User: The target is a HIT domain-containing protein from an Actinomycetes bacterium, possibly just one domain of it, and the binder is a nanobody. Where do they meet?

Target sequence: MPDECLFCKLVREGEHVGKTDGFVAIRDANPKAETHLLVLPERHVDTFRDVAAFPPHEAKRMLDFVAETARDAGLSDYRVVVNVGERAGQTIFHLHWHVLGGRVSGMPV

Starting nanobody: EVQLVESGGGLVQAGESLRLSCAASGSIASATFLGWYRQPPGKQREGVAAIYPFDILEYAESVKGRFAISKANAKNTVYLQMNSLRPEDTAVYYCKVKILRRRYWGQGTQVTVSS

In silico complex, binder last:
């Protein structure tokens, strides 16, 4: 069956700029900064509210991979953002971390 | 609660075209998945075509180049244009929409393609 979730599809079939056990990094299709990457688990977890689904070692690996993704992209200064829920700007319900570096555009602070 | 009603099915000869519609009772503008599935006689339901966010489209290999999925948000409707129909396209066609965490299915419309 085709995936219902775009990010599940991109984990499976998409171009990854980085990968670790259980997590991938991809480019955001609609970048809001000079560098705009997304870090997402391979496993489908809807929101940050559901992080308890990760065992401690996986959760640590996720955080480390977010930092590694920024470093590998050549970023010394960057933002890490997770939107939680529709009213906070989450449009795709598959947990993803925004990594934003360089000149940032169109993002409220 | 969103209800989906498919229409446009029928009996056609091989090589002909049909256009299926899936009318939603509420807004589909925030949907993160819009799709068509089909269940051939005696087989499991299979995916046919999908629209993902940012208008990324996906098609089953067996229908690529012949079928086209589209939507009209103003009409809360999803479409499936089916060209060059073949007898193996015979199935009940279902529309599926995902909004937030809720999944909605239509009741299906029969498409029968005679040789």
């Amino acid at each position: 069956m085709p995936d219902e979730c775009l990010f599940c599809k991109l984990v499976r079939e998409g171009e990854h700029v980085g990968k670790t056990d259980g997590f991938v990094a991809i480019r955001d299709a609609n970048p809001k900064a000079e560098t705009h990457l997304l870090v997402l688990p391979e496993r489908h977890v809807d929101t940050f509210r559901d992080v308890a689904a990760f065992p401690p070692h996986e959760a640590k690996r996720m955080l480390d991979f977010v930092a590694e993704t920024a470093r590998d992209a050549g970023l010394s200064d960057y933002r890490v953002v997770v939107n939680v829920g529709e009213r906070a700007g989450q449009t795709i319900f598959h947990l993803h971390w925004h990594v934003l570096g360089g000149r940032v555009s169109g993002m409220p602070v | 609660e969103v209800q989906l009603v498919e229409s446009g099915g029928g009996l056609v000869q091989a090589g002909e075209s049909l256009r299926l519609s899936c009318a939603a009772s509420g807004s589909i503008a925030s949907a993160t998945f819009l799709g068509w599935y089909r269940q051939p006689p005696g087989k499991q339901r299979e995916g046919v075509a999908a629209i993902y966010p940012f208008d990324i489209l996906e098609y089953a290999e067996s229908v690529k180049g012949r079928f086209a999925i589209s939507k009209a948000n103003a009409k809360n409707t999803v479409y499936l244009q089916m060209n060059s129909l073949r007898p193996e396209d015979t199935a009940v066609y279902y529309c599926k929409v995902k909004i937030l965490r809720r999944r909605y299915w239509g009741q299906g419309t029969q498409v029968t393609v005679s040789s």

Model: The site spans the target's N-terminus, including acidic D3 and E4, a short helix carrying L6 and K9, and loops around N30, D46 and I92, with helical E86 alongside. Numbering is sequential along each chain, not an antibody scheme. All structures and outcomes here are computed, with no affinity measured. Each mutant is compared with the parent sequence, the best design so far.

User: Claim: E58Y+K98T+L100N binds better than the starting nanobody. Agree or disagree?

Model: Disagree; it is predicted to bind worse. In the parent sequence, E58 and K98 form salt bridges with target K9 and E4, while L100 rests against target E86. Neutral replacements cannot keep those bridges, but the mutant has no reliable pose, and no single mutation can be blamed.

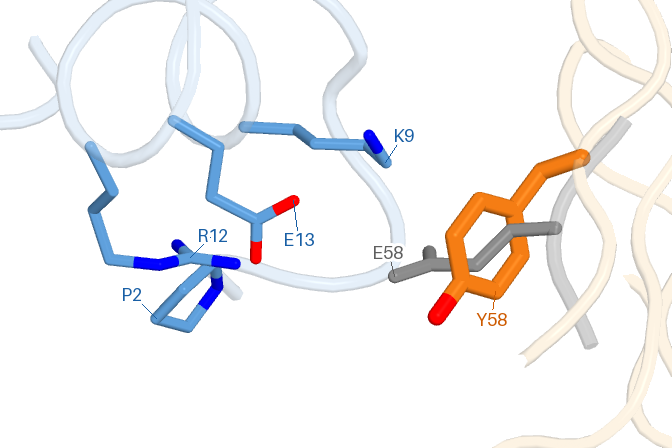
E58Y near target P2, K9, R12 and E13, with the old side chain gray, the new one orange and target residues blue. Only one of the repeated predictions is pictured each time, with dashes for its possible hydrogen bonds; only those that persist from model to model count as bonds in the text.

User: Characterise the binding outcome of K98Y alone.

Model: Impaired binding is predicted. The CDR3 lysine that pairs with target E4 becomes a bulky, neutral ring, and the model cannot place the binder confidently. Either the lost charge or the ring's shape could be responsible.

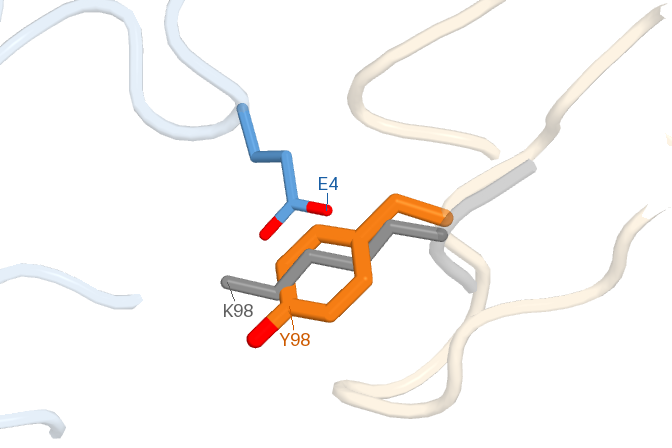
K98Y beside target E4.

User: So if I introduce F54L+K98V+R101Y, does binding go down?

Model: Yes, it is expected to drop. Binder F54 lies against target L6 and N30, and R101 forms salt bridges with target D46 and D50. Shrinking the former while removing the charges at 98 and 101 plausibly weakens several footholds, though no dependable pose emerges to check.

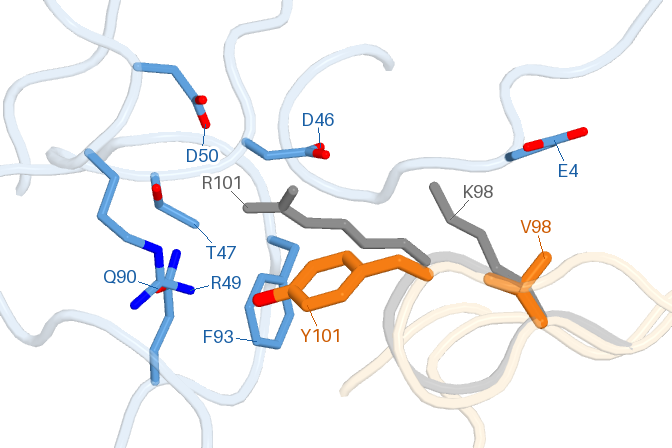
R101Y and K98V, overlaid on the parent sequence's pose, near target E4, D46, R49 and D50.

User: Claim: F33M+I56M+R101K is a better binder than the parent sequence. Agree or disagree?

Model: Disagree; predicted binding is worse, with an uncertain pose. Binder F33 in CDR1 covers target D3 and E4, and I56 in CDR2 touches target L6. Methionine stays hydrophobic and lysine stays positive, so shape may matter beyond chemical class at one or more of these positions.

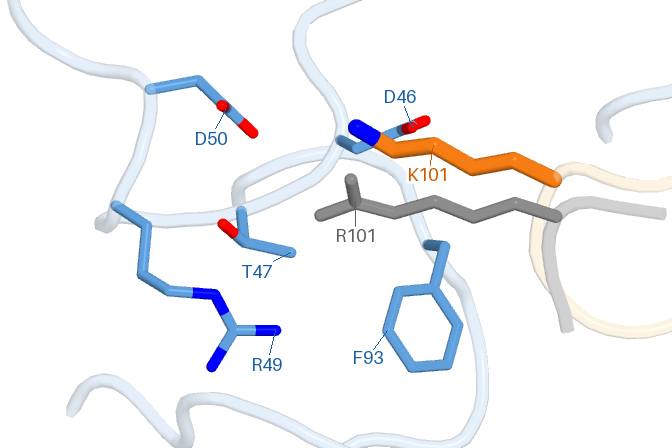
R101K, overlaid on the parent sequence's pose, near target D46, R49 and D50.

User: Characterise the outcome of T32I+F54K+E58Y.

Model: Binding is predicted to weaken. Binder T32 only grazes target E4 and T91. F54K puts a charge where a ring meets target L6, and E58Y gives up the bridge to target K9. Either could hurt, but the mutant's placement is too uncertain to say.

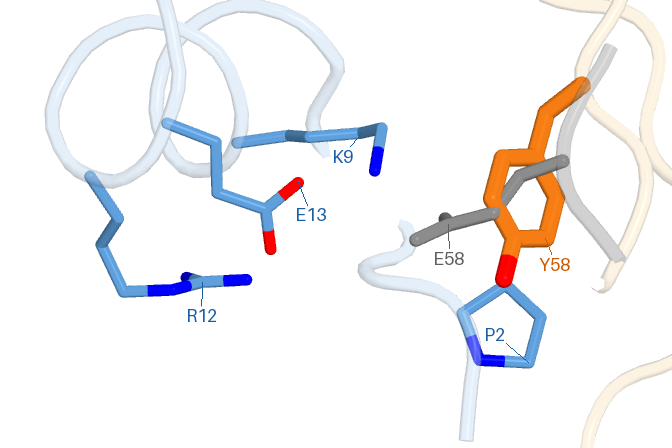
E58Y near target P2, K9, R12 and E13.

User: If I introduce F54W, does binding go down?

Model: No, predicted binding rises sharply. Where phenylalanine touches target L6 and N30, tryptophan reaches L6, F7, L10, D28, A29 and L38. The larger ring probably fills this mostly hydrophobic pocket better. Elsewhere, binder framework Y37 gains a hydrogen bond to target E4, while K98 loses its salt bridge to that residue. F54W joins the parent sequence.

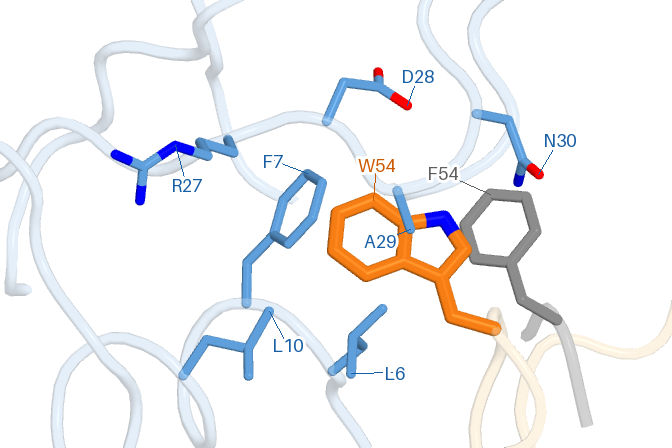
F54W among target L6, F7, L10, D28, A29 and N30.

User: Claim: adding T32N makes a better binder. Agree or disagree?

Model: Disagree; the prediction is about equal. Asparagine turns threonine's glancing contact into a hydrogen bond with the backbone of target T91. That bond may only repay the cost of displacing water. The parent sequence keeps T32.

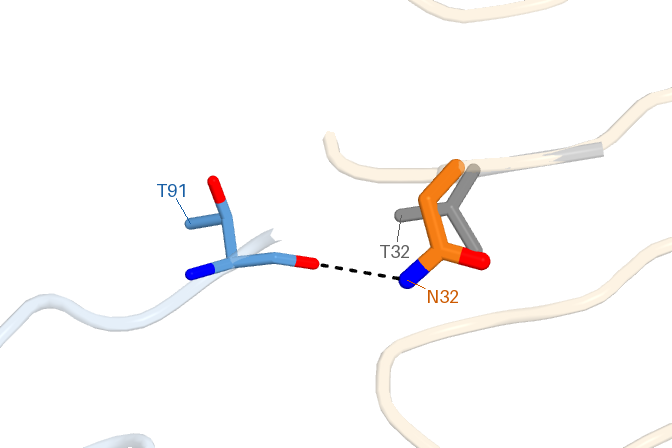
T32N beside target T91.

User: Characterise the binding outcome of I56P+L100I+R101A.

Model: Severely impaired, by prediction, and without a trustworthy pose. In the parent sequence, I56 meets target L6, L100 meets target E86 and F93, and R101 lies against F93 while pairing with target D46. Alanine cannot make that salt bridge, and proline may distort CDR2, but their effects cannot be separated.

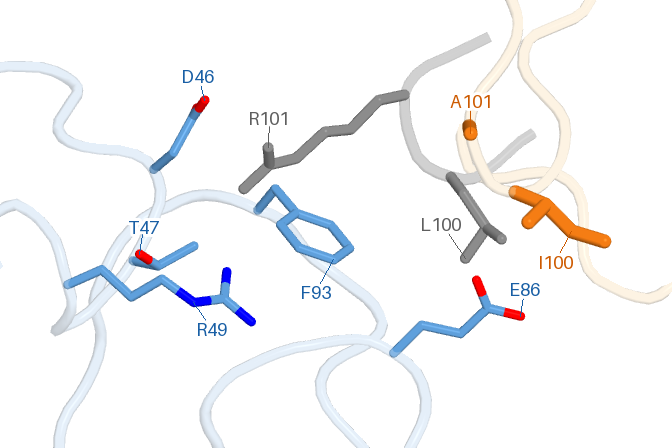
R101A and L100I, overlaid on the parent sequence's pose, near target D46, E86 and F93.

User: So with F33V, does binding go down?

Model: Yes, a large drop is predicted. Phenylalanine contacts target M1 and E4, whereas valine reaches only E4. Binder Y37 also loses its hydrogen bond to E4, and K96 its packing there, although R103 gains some. The ring seems to help seat the target's N-terminus against the surrounding binder residues.

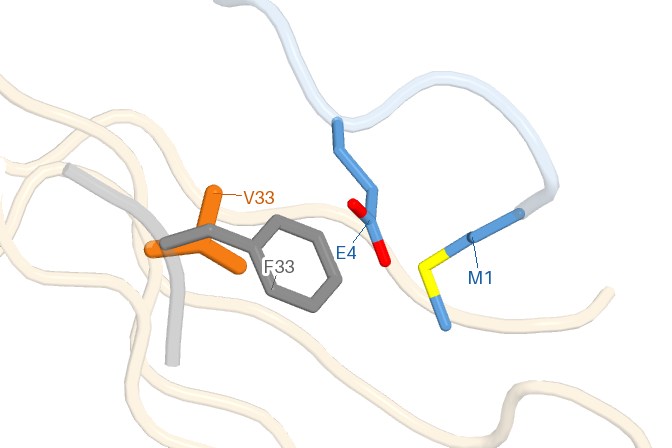
F33V beside target M1 and E4.

User: Claim: F33L+W54Y+E58Y improves on the parent sequence. Agree or disagree?

Model: Disagree; it is predicted to bind far worse, and no clear pose forms. The mutant shrinks both the ring against target M1 and E4 and the ring in the L6 pocket, and removes the bridge to target K9. The single mutants at 33 and 54 suggest that lost bulk contributes.

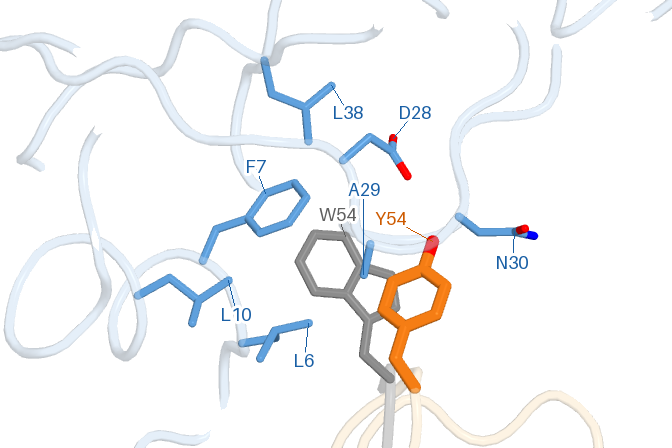
W54Y among target L6, F7, L10, D28, A29 and L38.

User: Characterise the outcome of T32Q+E58Y+K98I.

Model: Improved binding is predicted. Q32 hydrogen-bonds to the backbone of target T91, which threonine only brushes. Y58 rests on target P2, giving up glutamate's contact with M1 and bridge to K9, but also its likely repulsion from E13. I98 packs against target E4, which K98 has scarcely touched since F54W, so there is no bridge left to lose. No mutation earns the credit alone, and all three enter the parent sequence.

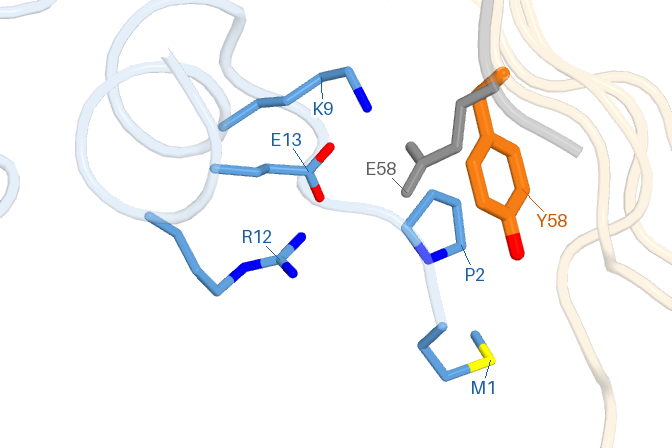
E58Y near target M1, P2, K9, R12 and E13.

User: If I introduce W54L+Y58R+L100I, does binding go down?

Model: Yes, the computed drop is steep, with no convincing pose. Leucine likely underfills the target pocket that W54 occupies. Arginine replaces the ring on target P2 and may repel K9, while isoleucine changes the shape facing target E86. Their individual shares are unknown.

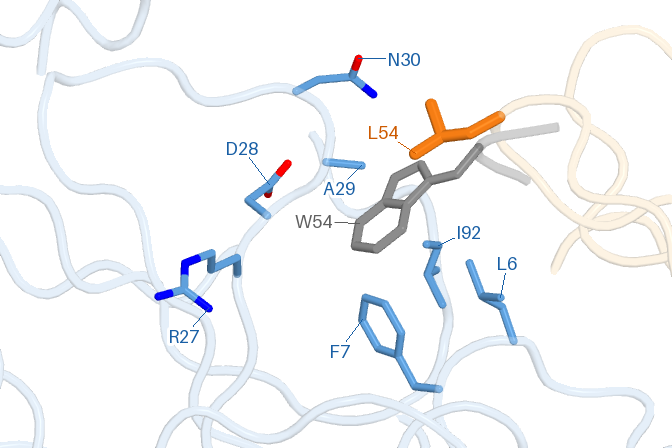
W54L, overlaid on the parent sequence's pose, near target L6, F7, D28, A29 and N30.

User: Claim: L100G is a better binder than the parent sequence. Agree or disagree?

Model: Agree, it is predicted to bind better. Leucine leans on target E86, whereas glycine hydrogen-bonds to it through the backbone. Binder R102 gains a salt bridge with E86, and Q32 now contacts target I92 and bonds to the backbone of F93. Removing the side chain probably lets CDR3 offer polar partners to this acidic residue. L100G is carried forward.

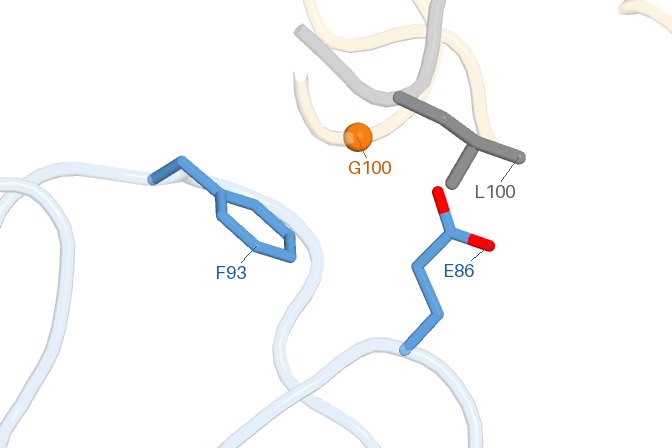
L100G near target E86 and F93.

User: Characterise the binding outcome of I56D.

Model: Predicted binding is impaired. Aspartate still touches target L6 and even adds a salt bridge with target K9. A charge beside leucine is presumably a poor trade for isoleucine's hydrophobic contact, which the new bridge does not make up for.

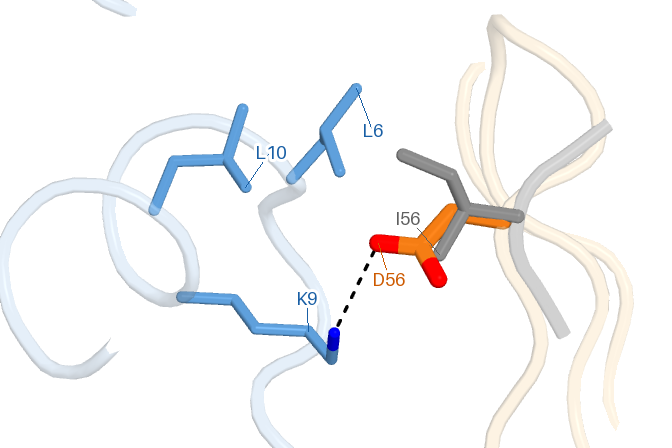
I56D near target L6, K9 and L10.

User: So if I introduce Y52R, does binding go down?

Model: Yes, it is expected to fall a long way. Binder Y52 in CDR2 hydrogen-bonds to the backbone of target D3 and lies against D3, E4, L6 and K9. Arginine bonds to the backbone of target P2 and E4 instead, but loses that packing and brings positive charge close to K9. The ring's broad contact appears hard to replace.

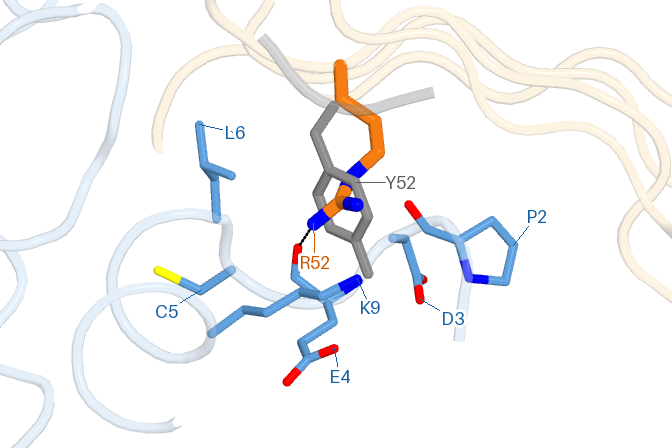
Y52R near target P2, D3, E4, L6 and K9.

User: Claim: Y52I binds better than the parent sequence. Agree or disagree?

Model: Disagree; the prediction is far worse. Isoleucine keeps only the contact with target L6 and cannot make tyrosine's hydrogen bond to D3. Binder I56 also loses touch with L6. Since this mutant adds no charge, the lost ring and hydroxyl look like the problem it shares with Y52R.

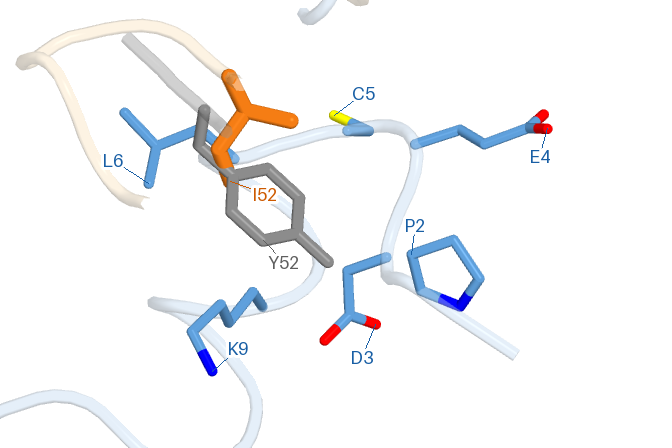
Y52I near target P2, D3, E4, L6 and K9.

User: Which design comes out best overall?

Model: The one carrying T32Q+F54W+E58Y+K98I+L100G. It has a confidently modelled interface and is predicted to bind far better than the starting nanobody.

Final sequence: EVQLVESGGGLVQAGESLRLSCAASGSIASAQFLGWYRQPPGKQREGVAAIYPWDILYYAESVKGRFAISKANAKNTVYLQMNSLRPEDTAVYYCKVIIGRRRYWGQGTQVTVSS

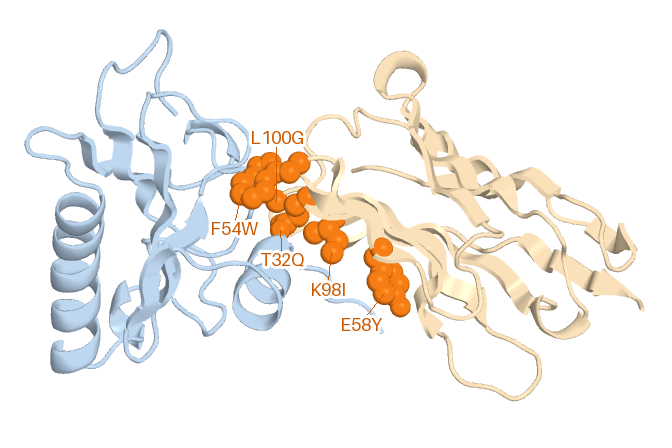
The final complex, with the target pale blue, the binder pale orange and side chains that differ from the start as orange spheres.

User: What does this target want from a binder?

Model: The predictions favor aromatic rings at three binder positions: tryptophan at 54 in the pocket formed by target L6, F7, L10 and L38, tyrosine at 52 along the stretch from D3 to K9, and phenylalanine at 33 against E4. They also favor hydrophobic isoleucine at 56 beside target L6, and glycine at 100, where the backbone can reach target E86. Binder Q32, Y58 and I98 are supported only as a group.

Around these, the modelled interface matches the target's acids with polar and positive partners: binder Y37, K96 and R103 for E4, R101 for D46, and R102 for E86. None of those binder residues is mutated alone, so their importance is less certain.

The predictions argue against shrinking the rings, or placing arginine at 52 or aspartate at 56. An added hydrogen bond or salt bridge is no guarantee of better predicted binding, especially when it costs close packing.